Nanobody design against a glutaredoxin family protein

The target is a glutaredoxin family protein from a Spirochaetales bacterium: MSIYEKIPFMQEAGNSTGHEVTVYALSTCGFCKRAIAYLKEKNVAFRYVYVDTLPQDVRQELKTTLRDTFQRSLLYPYLVVDGNQVVTGFVKEKWDELIGITPSGT

The starting nanobody, numbered sequentially along its chain like the target, is: EVQLVESGGGLVQPGGSLRLSCAASGRTSSLYYMGWFRQAPGQEREFVALIYLFYDLTDYSDSAKGRFTISRDNAKNTVYLQMNSLKPEDTGVYFCAAMEEDEDEFNYWGQGTQVTVSS

Here is the predicted structure of the unmutated complex.
């Protein structure tokens, strides 16, 4: 069983962007909450989890797997698109581009 | 390691202003969040303000919005909290905190600086 199958992702309904969107977040992080709220406001289908709420062993295995898989330090929020593209931090323009959201007022 | 040293606390009248400083030293290149928390006697420590260092993005608690401003001087590795329109409810010990990459909680804390808002 992969570590990802152990994660109790919150599933958010929305319009499909043609991409699989996963957000790793911290419950104590206002930027993470704003990122999640932004995706909900844009009606994006995505899943997310608050990593800091996971049991310690699950949390550590997830963190190790993410670092090993993507060769990137964990900076939250940690956006993974299609299982292979990562953006760290809530940089709205980068999130829009990678997820396929049409920016308002470009 | 990283060390955080706060300054700028003190006694101020309601409606007054204070500016807190937090100087970070040591291996600061791995820090990506810095922020301010506060704790009144008998209360849990509460979030006040946060800055994401890579993009200068800021976040505030509801009680701080519109009155407090977090900013930084990257050349000095210093983060500031400008506190305006202070109220007695803002009284407490203000802690600077920082989060290092790969961490899932704030792993560096300053000693705290006392802010007292009283007539």
């Amino acid at each position: 069983m992969s570590i990802y199958e152990k994660i109790p992702f919150m599933q958010e309904a929305g319009n499909s962007t043609g991409h699989e969107v996963t957000v790793y977040a911290l419950s104590t992080c206002g930027f993470c909450k704003r990122a999640i709220a932004y995706l909900k406001e844009k009606n994006v289908a995505f899943r997310y989890v608050y990593v800091d709420t996971l049991p310690q062993d699950v949390r550590q295995e997830l963190k190790t797997t993410l670092r090993d898989t993507f060769q990137r330090s964990l900076l939250y929020p940690y956006l993974v698109v299609d299982g292979n593209q990562v953006v760290t931090g809530f940089v709205k323009e980068k999130w829009d581009e990678l997820i396929g959201i049409t920016p308002s007022g470009t | 390691e990283v060390q955080l040293v706060e300054s700028g606390g003190g006694l101020v009248q309601p409606g007054g202003s204070l500016r807190l400083s937090c100087a970070a030293s040591g291996r600061t290149s791995s820090l990506y969040y810095m922020g301010w928390f506060r704790q009144a006697p008998g209360q849990e420590r509460e979030f006040v303000a946060l800055i994401y260092l890579f993009y200068d993005l800021t976040d505030y608690s509801d009680s701080a919005k519109g009155r407090f401003t977090i900013s930084r001087d990257n050349a000095k590795n210093t983060v500031y909290l400008q506190m305006n329109s202070l109220k007695p409810e803002d009284t407490g010990v203000y802690f600077c905190a920082a989060m290092e990459e790969d961490e899932d909680e704030f792993n560096y804390w300053g000693q705290g600086t006392q802010v007292t808002v009283s007539s």

Nothing here has been measured: the structures are predictions, and every statement about binding is inferred from them.

The first trial changes M to L at position 99 in CDR3, and the result is expected to be a stronger binder. The methionine rests against the target's L26, whereas leucine only grazes it. Elsewhere, the binder's Y52 gains a hydrogen bond to the backbone of target T88. Since the direct contact shrinks, any benefit may come from a small shift in how the nanobody sits. This design becomes the parent, the base for further mutations.

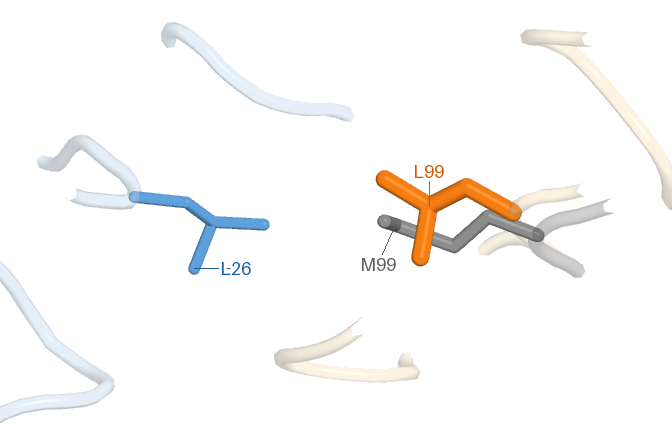
M to L at position 99, with the old side chain in gray, the new one in orange and the target's L26 in blue. Here and below, any dashes link polar atoms that lie close in one sampled model; the text goes by what most predictions agree on, which may be fewer bonds.

Trial 2 combines D to S at position 59 in CDR2 with D to N at position 102 and E to W at position 103 in CDR3. It is predicted to bind more weakly than the parent. Serine keeps the contact with target F31 but gives up the salt bridge to target R34. Asparagine preserves the backbone bonds to target K63 and L74, but the salt bridge to target R67 becomes a neutral hydrogen bond. Tryptophan, like the glutamate before it, only skims target L26 and Y76. The lost charge pairs plausibly outweigh some new packing elsewhere, and the mutations are dropped.

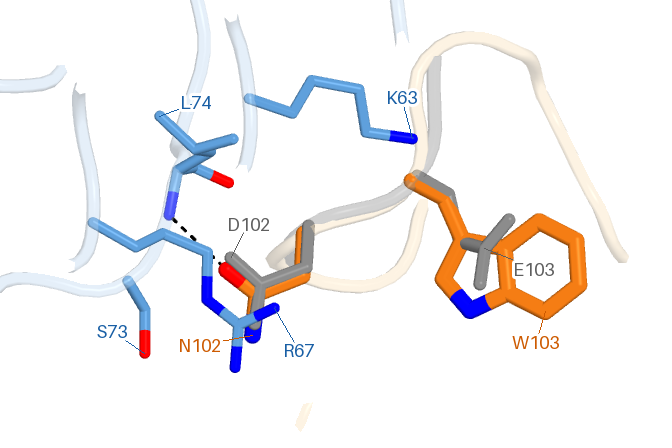
D to N at position 102 and E to W at position 103, with target K63, R67, S73 and L74.

In trial 3, Y to W at position 55 in CDR2 gives what is expected to be a much weaker binder. The tyrosine lies against target V91 and hydrogen bonds to target K94. Tryptophan covers G89 as well as V91, but the bond to K94 disappears, as does the one from binder Y52 to target T88. The larger ring may disturb the fit of the loop, and tyrosine stays.

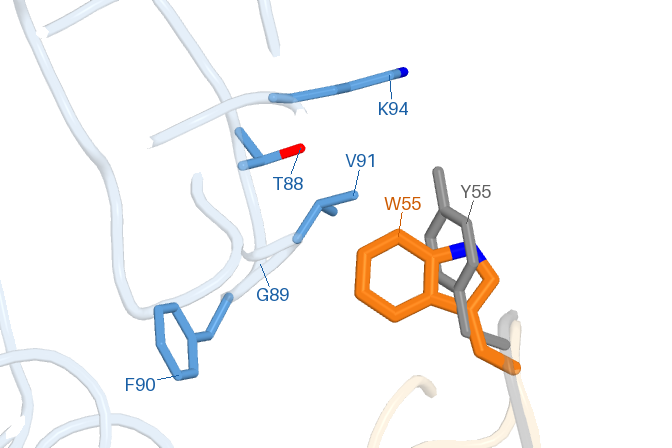
Y to W at position 55, with target T88, G89, F90, V91 and K94.

Trial 4 changes Y to G at position 55, E to F at position 101 and D to Q at position 104. Predicted binding is far weaker, and the nanobody cannot be placed reliably on the target. Glycine removes the side chain that meets target V91 and K94, phenylalanine adds bulk where glutamate touches target S73 and L75, and glutamine lacks the charge that pairs with target R59 and K63. Any of these could be responsible, and none is kept.

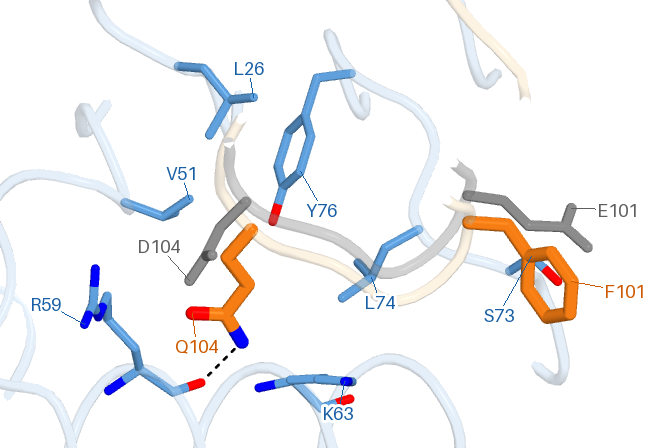
D to Q at position 104 and E to F at position 101, with target residues including R59, K63, S73 and L74.

Trial 5 makes Y to M at position 33 in CDR1, F to L at position 54 and Y to F at position 55, and is predicted to bind much more weakly. Methionine still meets target C29 and F31 but cannot make the tyrosine's bond to the backbone of target Y76. L54 retains only a faint contact with target L75, and F55 stays on target V91 without bonding to K94. Binder Y52 also loses its bond to target T88. The combined loss of polar contacts may outweigh the closer fit of binder L99 to target L26, so the parent stands.

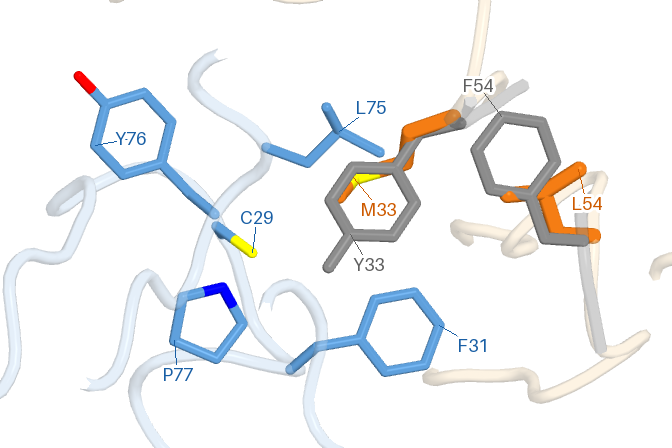
Y to M at position 33 and F to L at position 54, with target C29, F31, L75, Y76 and P77.

Trial 6 brings together Y to F at position 32, Y to W at position 33 and Y to K at position 52. The design is expected to be a far weaker binder and yields no trustworthy complex. In the parent, each of these tyrosines combines packing with a hydrogen bond to target backbone, at Y76 for the CDR1 pair and at T88 for Y52. The mutations remove all the hydroxyls and put a charge beside the target's nonpolar F31. Their separate effects are unknown, and all are discarded.

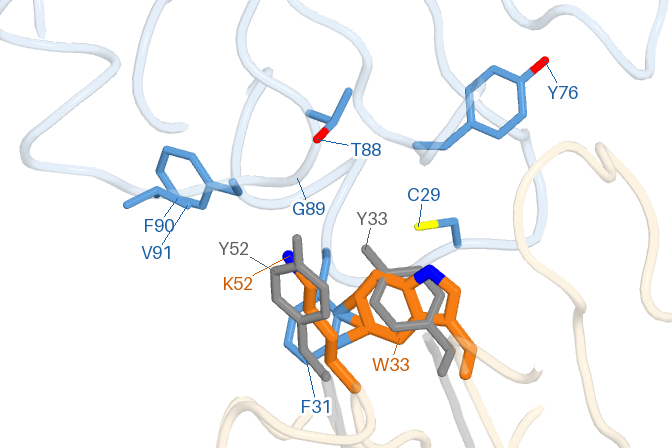
Y to K at position 52 and Y to W at position 33, with target residues including C29, F31, Y76, T88 and G89.

With L to V at position 31, Y to M at position 33 and L to Q at position 57, trial 7 is predicted to bind more tightly. Position 31 has no lasting target contact in either form. M33 stays against target C29 and F31 and again gives up the bond to the Y76 backbone, but this time binder Y52 takes it over. Binder Y55 in turn leaves target K94 and replaces Y52 at the T88 backbone. Q57 keeps the contact with target F31 while its amide adds a bond to the backbone of target F90. The rearranged network is a likely source of the gain, though no single mutation can be credited. All three pass into the new parent.

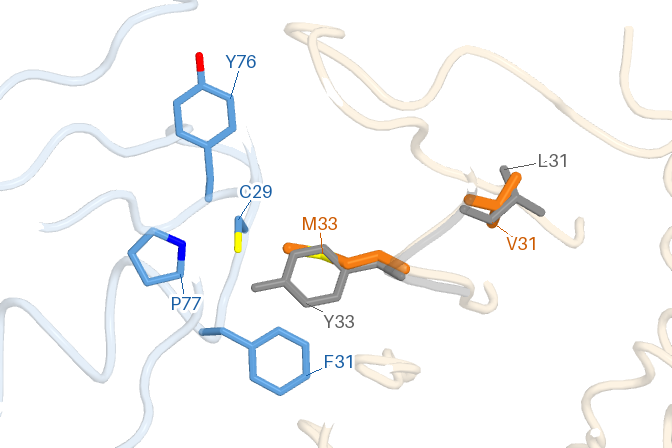
Y to M at position 33 and L to V at position 31, with target C29, F31, Y76 and P77.

Trial 8, M to V at position 34 in CDR1, leaves predicted binding essentially unchanged. Neither side chain makes steady contact with the target. A salt bridge appears between binder E105 and target R59 without evident benefit, and the parent is retained.

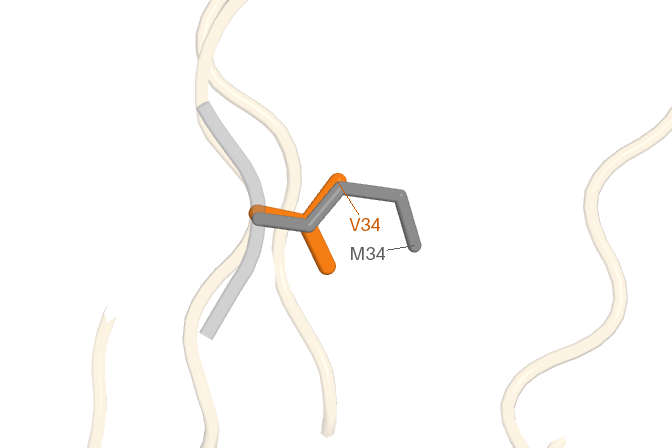
M to V at position 34, with no target residue near enough to be drawn.

Trial 9 joins M to V at position 34 with F to L at position 54 and Y to L at position 55, and is expected to be a stronger binder. V34 remains out of contact, and L54 mostly withdraws from target L75. L55 loses the tyrosine's bond to target T88 but still covers target G89 and V91, a patch that may suit a compact nonpolar side chain. The contacts alone do not explain the gain. Since V34 is neutral by itself, the CDR2 pair is the likelier cause, and all three are carried forward.

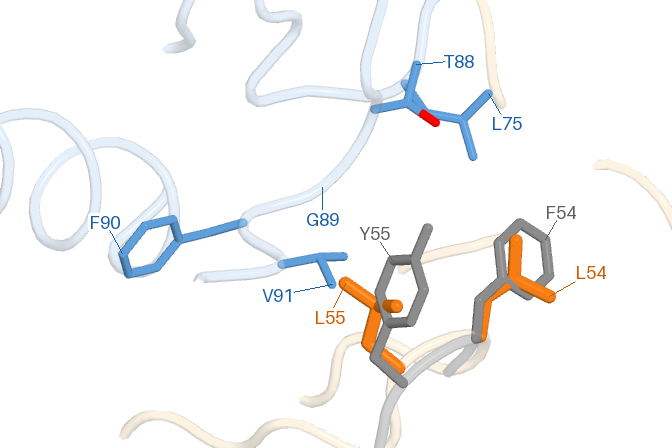
Y to L at position 55 and F to L at position 54, with target L75, T88, G89, F90 and V91.

In trial 10, the mutations are Y to G at position 32, L to I at position 55 and D to S at position 102. The design is predicted to bind far more weakly, with no dependable binding arrangement. Glycine removes the ring that meets target L75 and the hydroxyl that bonds to Y76, while serine cannot form the salt bridge to target R67. These losses seem more drastic than the shifted branch of isoleucine, whose own effect is unknown. The parent is unchanged.

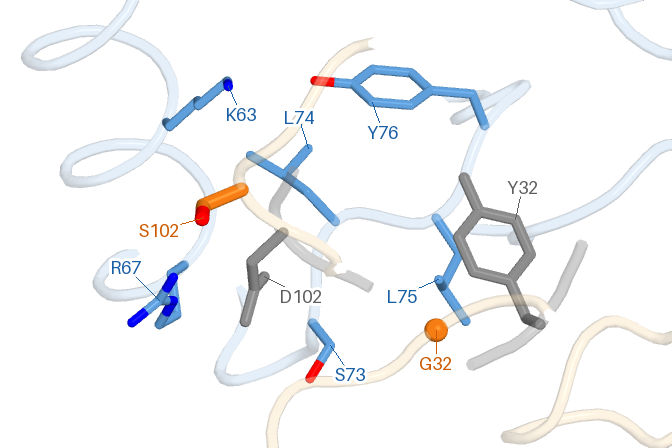
D to S at position 102 and Y to G at position 32, with target K63, R67, S73, L74, L75 and Y76.

Y to E at position 32, alone in trial 11, is expected to make a much weaker binder, and again the complex is too uncertain to read. Glutamate offers target L75 a charge in place of an aromatic face, and is poorly suited to replace the hydroxyl's bond to the Y76 backbone. This isolates Y32 as an important residue, and it stays.

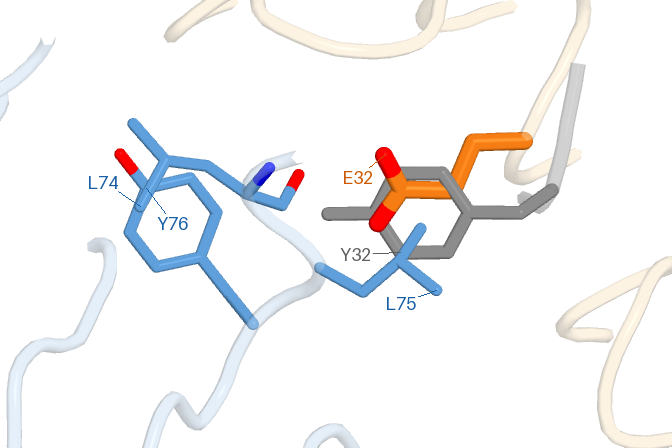
Y to E at position 32, with target L74, L75 and Y76.

Trial 12 changes L to P at position 55 and is predicted to bind much more weakly. The leucine's contacts with target G89 and V91 vanish, and proline makes no steady ones of its own. Its short ring probably cannot reach the patch and may also distort CDR2, so it is rejected.

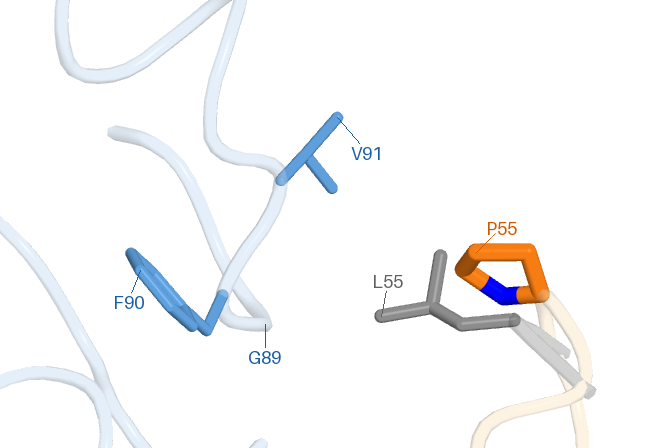
L to P at position 55, with target G89, F90 and V91.

Trial 13, L to G at position 55, is likewise expected to be a far weaker binder. Contact with target G89 and V91 is lost, and added packing between binder D59 and target R34 does not compensate. That both a rigid and a flexible residue fare badly suggests that the missing side-chain contact is the shared problem. Leucine remains.

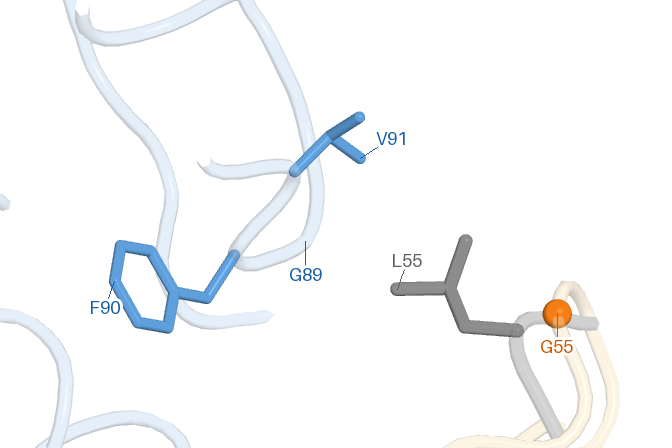
L to G at position 55, with target G89, F90 and V91.

For trial 14, which makes Y to L at position 52, T to N at position 58 and D to N at position 104, predicted binding is much weaker and no reliable complex emerges. Leucine lacks the ring that spans target F31 and G89 and the hydroxyl that reaches Y76. N104 lacks the charge for target R59 and K63. Position 58 bonds to target R34 through its backbone, so its mutation seems the least likely cause. None is adopted.

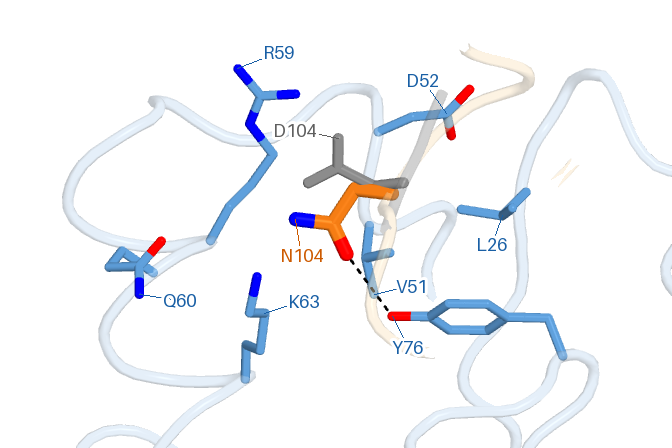
D to N at position 104, with target residues including D52, R59, Q60 and K63.

Trial 15 applies M to Y at position 33, Y to F at position 52 and Q to L at position 57, and is predicted to bind far more weakly. All three positions keep their contact with target F31, and Y33 regains its bond to the Y76 backbone. However, F52 cannot make that bond, L57 loses the one to target F90, and binder L55 slips off target G89. Covering F31 is apparently not enough without the polar groups that position CDR2, and the parent is kept.

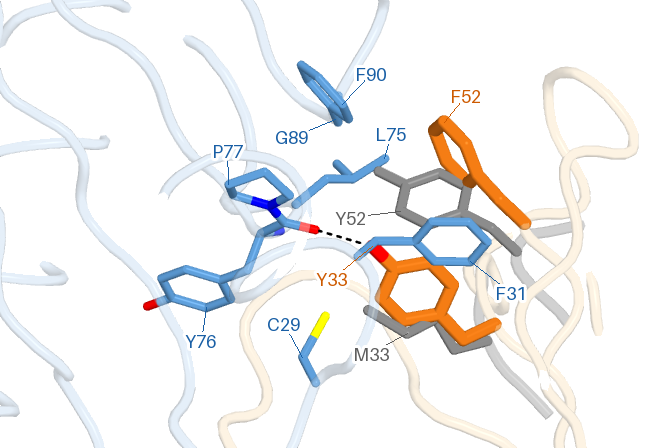
Y to F at position 52 and M to Y at position 33, with target residues including C29, F31, Y76, G89 and F90.

D to T at position 102 makes trial 16 a much weaker binder in the prediction. The main chain still bonds to target K63 and L74, and threonine still touches target R67. Gone are the salt bridge to R67, the side-chain bond to the L74 backbone and the contact with target S73. The carboxylate appears to matter beyond what the backbone supplies, so aspartate stays.

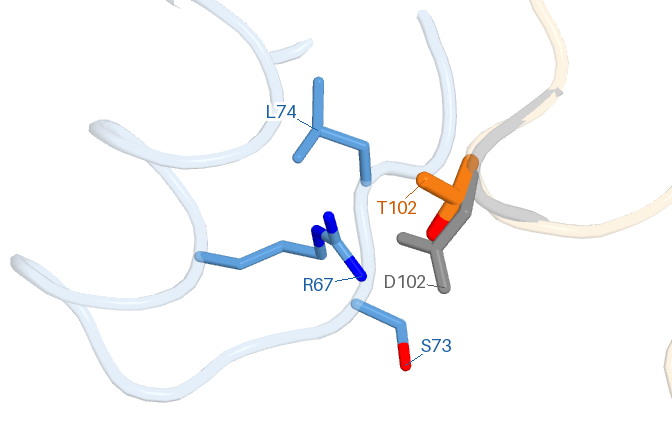
D to T at position 102, with target R67, S73 and L74.

Trial 17 combines Y to R at position 52, D to L at position 59 and D to I at position 102. It is expected to be a far weaker binder, and its placement on the target is unresolved. Nonpolar residues replace the partners of target R34 and R67, while a positive charge replaces the ring beside target F31. Each mutation could plausibly hurt, and the set is dropped.

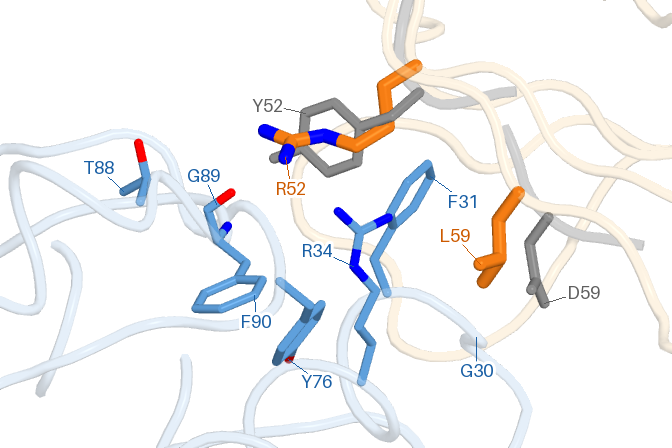
Y to R at position 52 and D to L at position 59, with target residues including F31, R34, Y76 and G89.

Trial 18 changes T to Y at position 58 and is predicted to bind about as tightly as the parent. The backbone bond to target R34 persists and the ring adds no contact, which fits a position that works through its main chain. Threonine is retained.

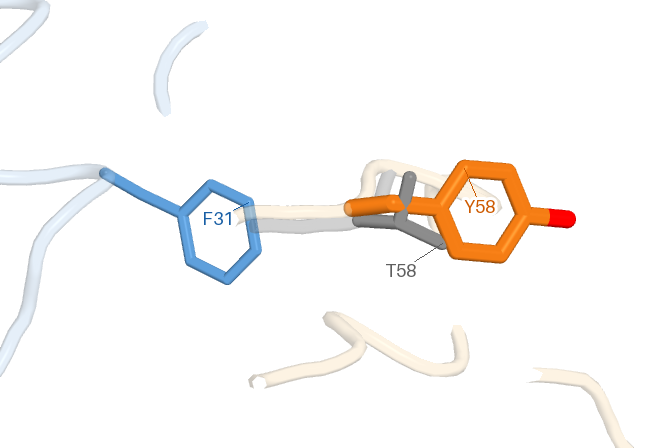
T to Y at position 58, with target F31.

The best design is the one from trial 9, which carries V31, M33, V34, L54, L55, Q57 and L99 and is predicted to bind far more tightly than the starting nanobody, with a confidently modelled interface: EVQLVESGGGLVQPGGSLRLSCAASGRTSSVYMVGWFRQAPGQEREFVALIYLLLDQTDYSDSAKGRFTISRDNAKNTVYLQMNSLKPEDTGVYFCAALEEDEDEFNYWGQGTQVTVSS

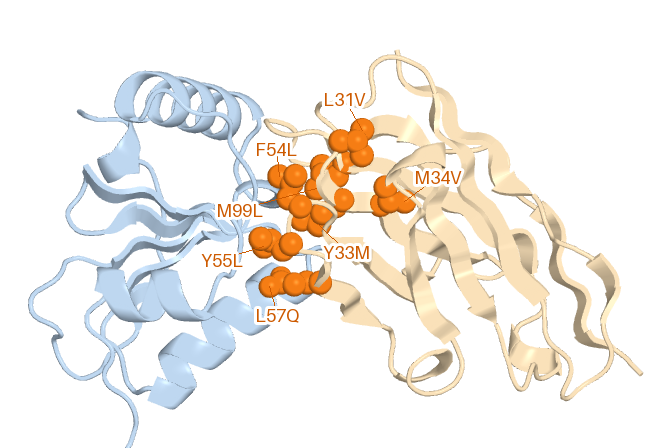
The final complex, with the target in pale blue, the binder in pale orange and side chains that differ from the start as orange spheres.

The predictions favor a binder that surrounds the target's F31 while bonding to nearby backbone. M33, L50, Y52 and Q57 provide this cover, with the Y52 hydroxyl reaching target Y76 and the Q57 amide reaching target F90, although these positions are only varied in combination, and L50 not at all. The clearest preferences come from single mutations and point to tyrosine at position 32 against target L75 and Y76, a medium-sized nonpolar side chain such as leucine at position 55 over target G89 and V91, and aspartate at position 102 for target R67 and L74.

Acidic residues also appear favored opposite the target's other basic side chains, with binder D59 facing R34 and binder D104 facing R59 and K63. Binder positions 34 and 58 tolerate the changes tried. The predictions argue against glutamate at position 32, against glycine, proline or tryptophan at position 55, and against neutralizing the aspartates or stripping the hydroxyl from Y52.